# Stepwise changes to a nanobody against Vagococcus TnpV

Target, the TnpV protein from Vagococcus: MEHSQLSVYETFNQISSSEEATIYWGKYGRLALSCLKEQAPDVYVKLVMTNKLTPWVHETNEWLTAHRLRLLNKALDAAPLPKEASIKEIADHHIKISASLEETITMELINKIQTTSFVSP

Starting nanobody (VHH): QVQLQESGGGLVQAGGSLRLSCAASGRTDSIFAVGWFRQAPGKEREFVAAIGWSGSSIKYVDSVKGRFTISRDNSKNTVYLEMNSLKPEDTAVYYCGATTNLLLVSPSPGDYDYWGQGTQVTVSS

The site comprised a helical face of the target, from Lys52 to Arg70, and the stretch from Lys112 into its C-terminal loop. Numbering is sequential along each chain, not by an antibody scheme. Nothing here was made or measured; all structures and outcomes are predictions. Each round changed the parent, meaning the best binder so far.

## 1. S57K

Ser57 in CDR2 lay against target Glu59 and hydrogen-bonded to it. With lysine there, computed binding went down sharply, and the change was dropped. No reliable pose emerged, but a long, flexible side chain may have fitted poorly despite its complementary charge.

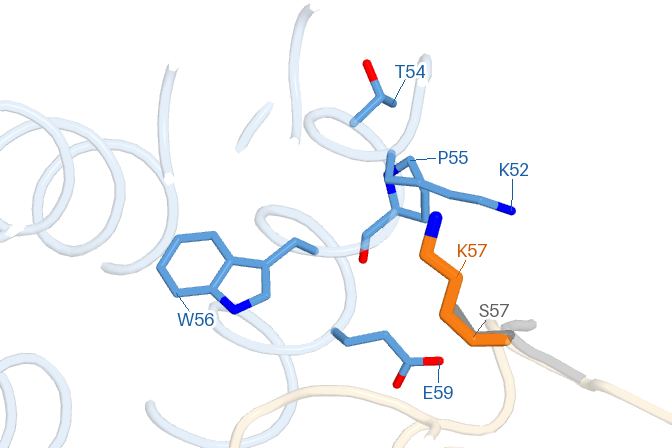
S57K laid onto the parent's pose near target Pro55, Trp56 and Glu59, with the old side chain gray, the new one orange and target residues blue. Dashes in these pictures mark polar contacts in a single prediction; the text follows the consensus of the predictions, so the two can differ.

## 2. N101T+D111W

In CDR3, Asn101 rested on target Thr116, while Asp111 grazed target Ser117 and Val119. The pair was computed to be strongly unfavorable and was discarded. The variant could not be placed with confidence, and neither change could be blamed alone.

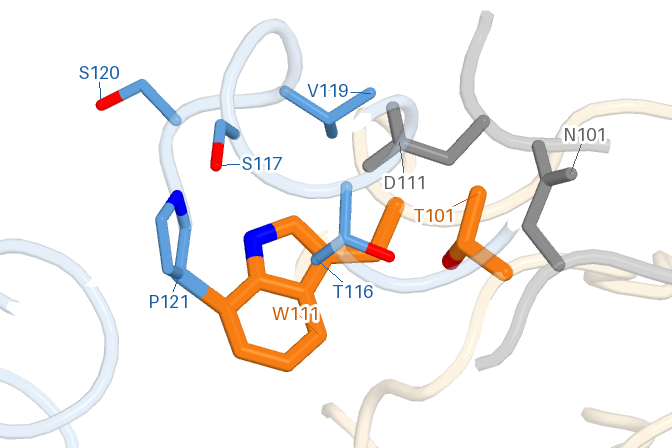
N101T+D111W beside target Thr116, Ser117, Val119 and Pro121.

## 3. G55A

Gly55 in CDR2 made only marginal contact with target Glu59. Alanine was expected to hurt, so glycine stayed. The pose was uncertain; possibly the loop needed glycine's backbone freedom or had no room for a methyl group.

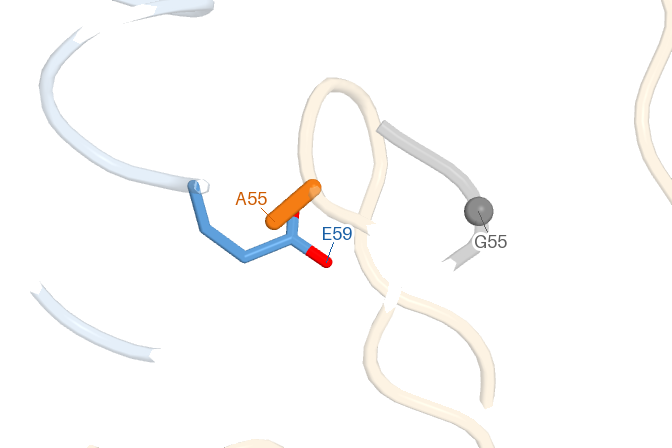
G55A laid onto the parent's pose beside target Glu59.

## 4. S30Y+L102W

Ser30 in CDR1 brushed target Trp63. Leu102 in CDR3 sat against target Trp56 and Lys112, with a backbone hydrogen bond to the former. Computed binding went down, and the parent stood. Two larger rings may have crowded the interface, though no dependable pose showed this.

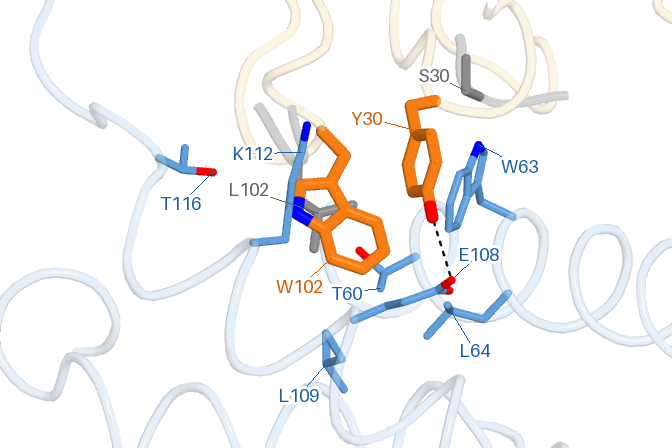
S30Y+L102W with target Thr60, Trp63, Leu109 and Lys112.

## 5. S30G+S54G

Ser30 skimmed target Trp63, whereas Ser54 in CDR2 hydrogen-bonded to target Glu59 and touched Glu62. The glycines were computed to be unfavorable and were not kept. The pose was unresolved, leaving loss of the Ser54 hydroxyl and looser loops as possible causes.

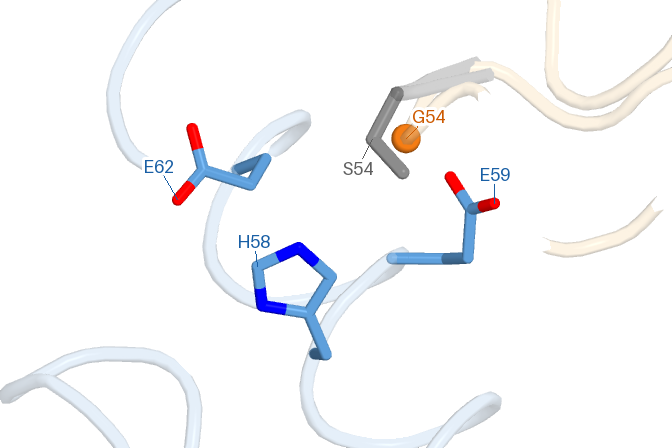
S54G laid onto the parent's pose near target His58, Glu59 and Glu62.

## 6. S57H

Ser57 still hydrogen-bonded to target Glu59. Histidine was expected to help, and this variant became the parent. His57 gave up those hydrogen bonds but lay against target Pro55 and Glu59, and binder Leu104 also reached Glu59. A flat ring probably covered this patch better than serine or lysine could.

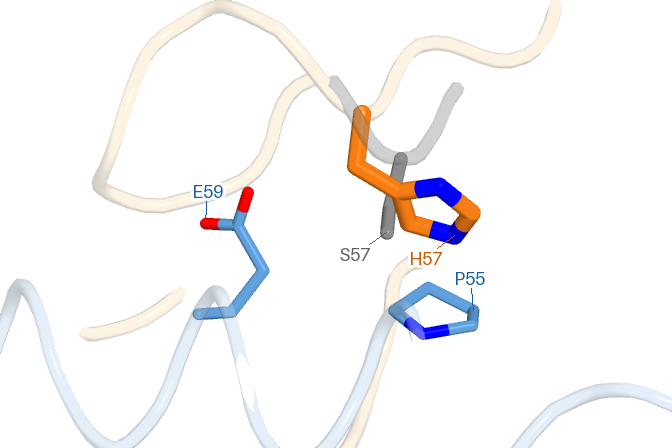
S57H beside target Pro55 and Glu59.

## 7. D111N

Asp111 had no persistent target contact in this parent. Computed binding fell with asparagine, so aspartate was retained. Asn111 only grazed target Val119, which did not explain the loss. Since the two side chains are similar in size, the negative charge may have mattered.

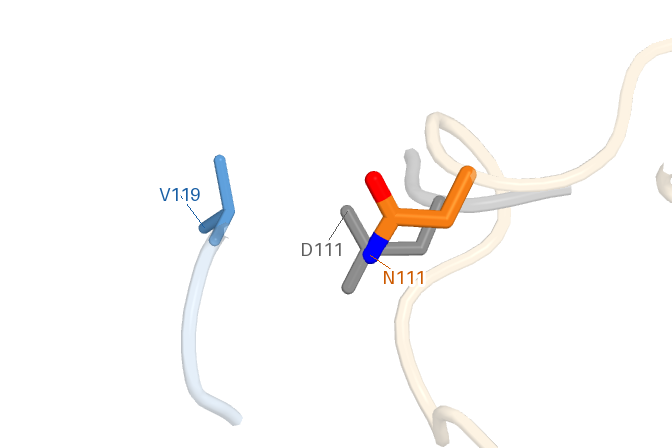
D111N near target Val119.

## 8. D29S+S54K+L103R+S106N

Asp29 in CDR1 formed a salt bridge with target Arg70 and backbone hydrogen bonds with Trp63 and Arg70. Ser54 engaged target Glu59 and Glu62. In CDR3, Leu103 rested on target Phe118, and Ser106 had no lasting contact. The set was expected to hurt badly and was rejected. No trustworthy pose resulted, but removing the salt bridge or the Ser54 hydroxyl could have contributed.

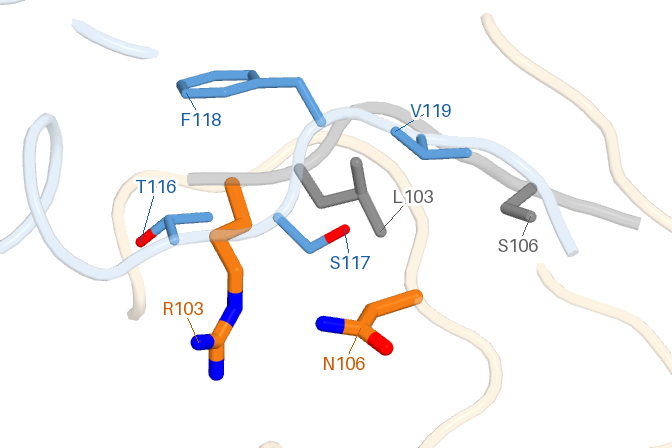
L103R+S106N near target Thr116, Ser117, Phe118 and Val119.

## 9. L103R

Leu103, which leaned on target Phe118, was now changed alone. Computed binding was essentially unchanged, and the parent remained. Arg103 hydrogen-bonded to the backbone of target Ser117, apparently an even trade for the hydrophobic contact. This suggested that the loss in round 8 involved the other changes.

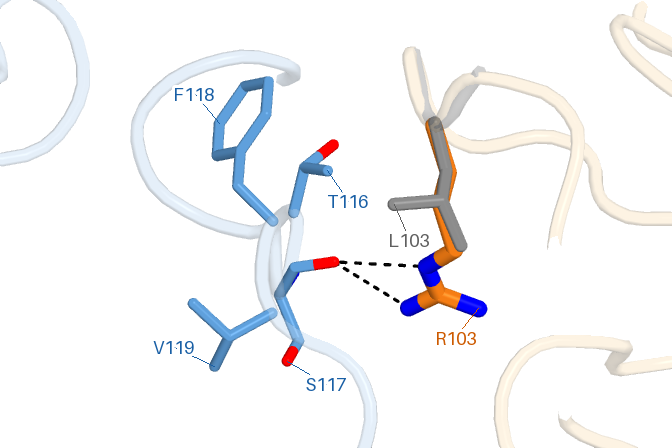
L103R beside target Ser117 and Phe118.

## 10. A33S+S56H+L103R+S108D

Ala33 in CDR1 and Ser108 in CDR3 had no stable target contacts. Ser56 in CDR2 brushed target His58 and Glu59, and Leu103 met target Phe118. Together the changes were computed to be favorable, and all were carried forward. Arg103 lay against target Ser117 and bonded to its backbone, while the other new residues made no lasting contact. Since L103R alone had been neutral, the contacts left the gain unexplained.

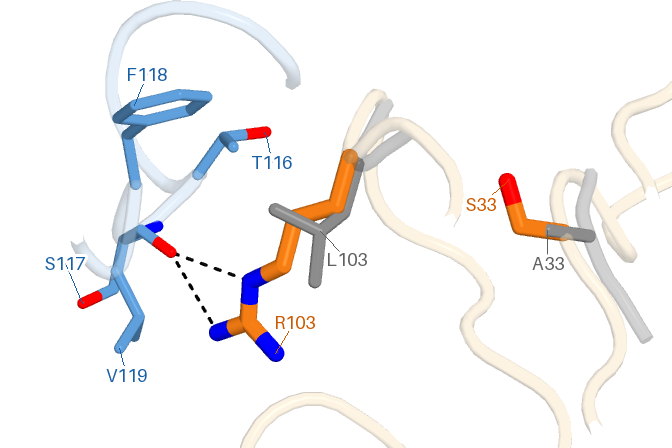
A33S+L103R with target Thr116, Ser117, Phe118 and Val119.

## 11. F32Q

Phe32 in CDR1 nestled against target Glu59, Thr60 and Trp63. Computed binding dropped steeply with glutamine, and phenylalanine was kept. Gln32 reached only target Trp63. A flexible, polar side chain probably could not fill the space that the aromatic ring had occupied along the helix.

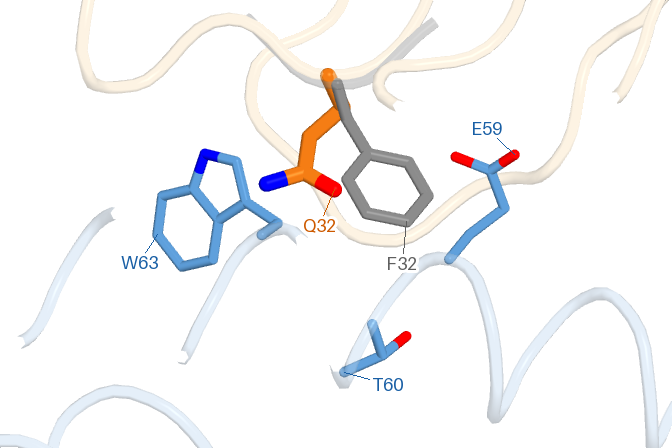
F32Q against target Glu59, Thr60 and Trp63.

## 12. H57Y+V105G

His57 lay on target Pro55 and Glu59, while Val105 in CDR3 had no regular target partner. Computed binding went up, making this the parent.

Tyr57 kept both contacts and added a backbone hydrogen bond to target Glu59. Binder His56 now met target His58, and binder Leu102 met target Trp63. Hydrogen bonds from binder Trp53, Thr100 and Leu102 to target Glu62, Lys112 and Thr116, respectively, were lost. The larger ring may have seated CDR2 better, or glycine may have relaxed CDR3; their effects were not separated.

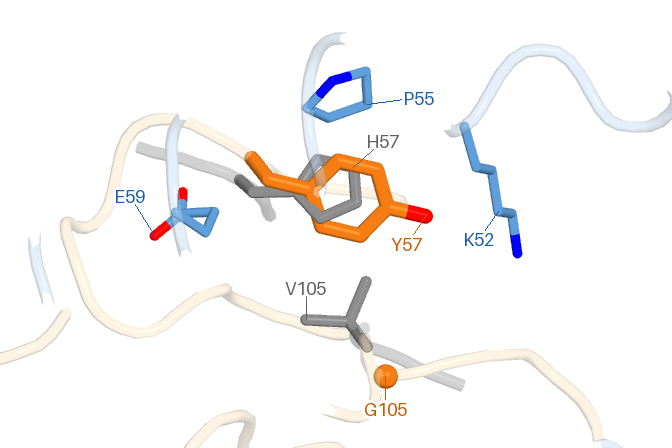
H57Y+V105G near target Lys52, Pro55 and Glu59.

## 13. D111E

Asp111 lightly touched target Val119. Glutamate was expected neither to help nor to hurt and was not adopted. Glu111 reached target Pro121, and binder Arg103 gained contact with target Phe118. Taken with D111N, this hinted that charge mattered more here than length.

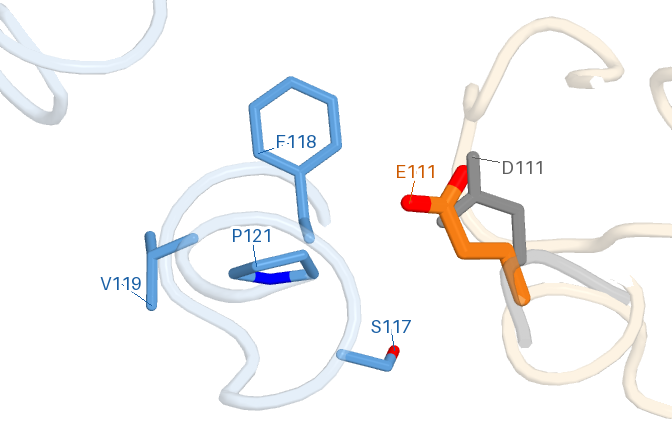
D111E beside target Phe118, Val119 and Pro121.

## 14. L104F+D108I

Leu104 in CDR3 fitted among target Lys52, Pro55, Trp56 and Glu59, and Asp108 touched target Pro121. The pair was computed to be highly unfavorable and was set aside.

Phe104 lost target Lys52, and Ile108 held no contact. CDR2 lost its contact with target His58 and the backbone bond from Tyr57, although CDR3 regained backbone bonds to target Lys112 and Thr116. The bulkier ring may have displaced CDR2, but replacing aspartate with a hydrophobic residue could also have been costly.

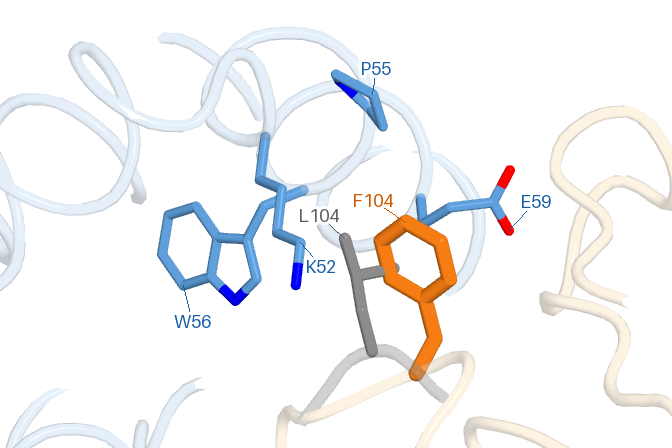
L104F among target Lys52, Pro55, Trp56 and Glu59.

## 15. F32W+S54N+Y57F+L104A

All four original residues touched target Glu59, and between them they covered the target helix from Lys52 to Trp63. Computed binding went far down, leaving the parent in place. There was no credible pose to inspect. Altering size and hydrogen bonding all around one glutamate probably disrupted the fit, though no single change could be held responsible.

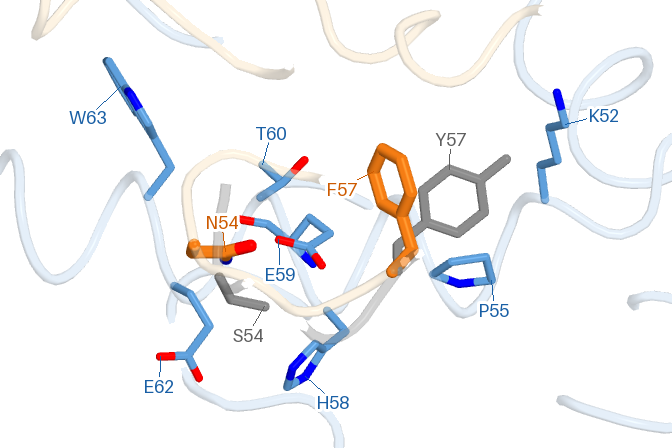
S54N+Y57F laid onto the parent's pose near target Pro55, His58, Glu59 and Glu62.

## 16. W53R+R103L

Trp53 in CDR2 covered target Glu62, Trp63 and Ala66 and made a backbone hydrogen bond to Glu59. Arg103 bonded to the backbone of target Ser117. These changes were expected to hurt greatly and were not taken forward.

Arg53 lost target Ala66, and Leu103 returned to target Phe118. Binder Leu102 lost target Thr60, binder Asp29 gained target Ala66, and binder Arg27 came against the like-charged target Arg70. Leucine and arginine had been interchangeable at 103 earlier, so the likelier cause was loss of the broad tryptophan ring, perhaps compounded by charge repulsion.

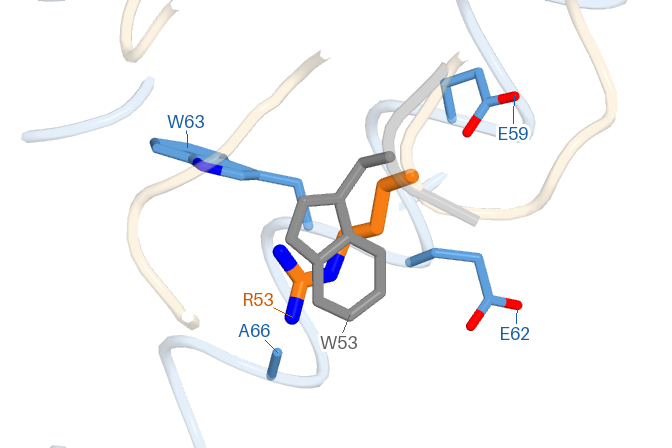
W53R against target Glu59, Glu62, Trp63 and Ala66.

## 17. N101E

Asn101 made a backbone hydrogen bond to target Thr116. Computed binding stayed about level, and the parent was kept. Glu101 merely skimmed target Lys112, Thr115 and Thr116, without a salt bridge. Binder Trp53 and Thr100 regained hydrogen bonds to target Glu62 and Lys112, while binder Leu102 lost target Thr60 and Trp63. These shifts may have cancelled out.

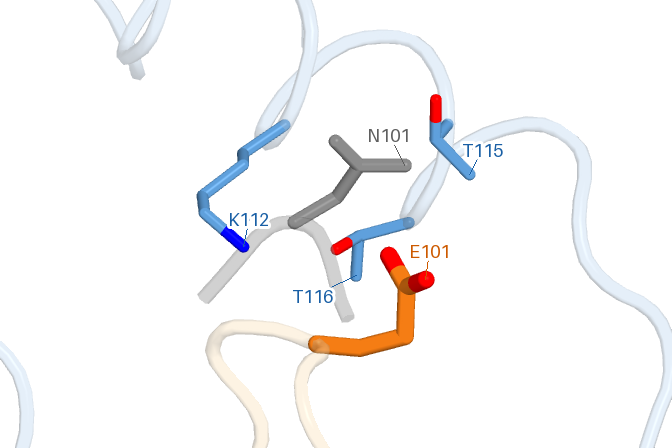
N101E near target Lys112, Thr115 and Thr116.

## 18. D29E+G52R

Asp29 rested on target Arg70 and made a backbone hydrogen bond to target Trp63; Gly52 in CDR2 just reached target Glu59. The combination was computed to be very unfavorable and was dropped. Its placement was uncertain. Arginine may have been too large for the glycine position, although the longer acid at 29 could not be excluded as a cause.

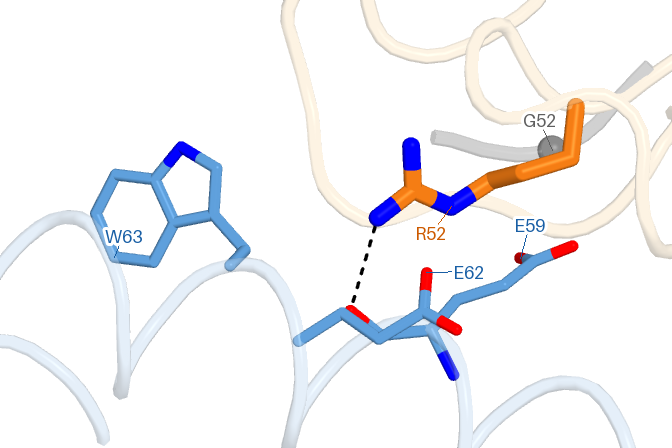
G52R near target Glu59, Glu62 and Trp63.

## The resulting design

The best design came from round 12 and carried A33S+S56H+S57Y+L103R+V105G+S108D relative to the start. Its computed binding was far better than that of the starting nanobody, and its interface was predicted with confidence.

Final nanobody: QVQLQESGGGLVQAGGSLRLSCAASGRTDSIFSVGWFRQAPGKEREFVAAIGWSGHYIKYVDSVKGRFTISRDNSKNTVYLEMNSLKPEDTAVYYCGATTNLRLGSPDPGDYDYWGQGTQVTVSS

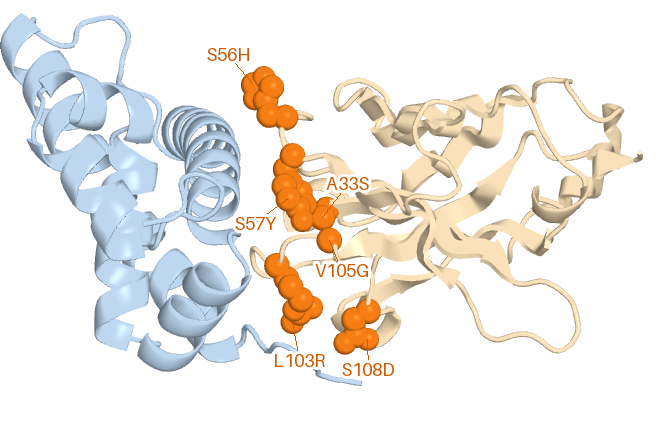
The whole final complex, with the target pale blue, the binder pale orange and side chains that differ from the start as orange spheres.

## What this target wants from a binder

The predictions favored aromatic and aliphatic side chains around target Glu59 and its helical neighbors. Binder Phe32 and Trp53 covered the region around target Trp63, Leu102 spanned target Thr60, Trp63 and Lys112, and Leu104 met target Pro55 and Trp56. Single changes gave the clearest support for rings at binder positions 32 and 57: phenylalanine at the first and histidine at the second, where tyrosine improved on it in combination with V105G.

Small CDR2 residues were also favored, namely Gly55 and, less certainly, Gly52 and the hydrogen-bonding Ser54. At the edges, the preferred binder kept Asp29 beside target Arg70 and an acid at 111, while 101 tolerated glutamate and 103 took leucine or arginine.

The predictions argued against lysine at 57, glutamine at 32 and combinations that put larger rings at 102 or 104. They also discouraged simple charge matching near target Glu59: every variant that introduced lysine or arginine into CDR2 had much lower computed binding.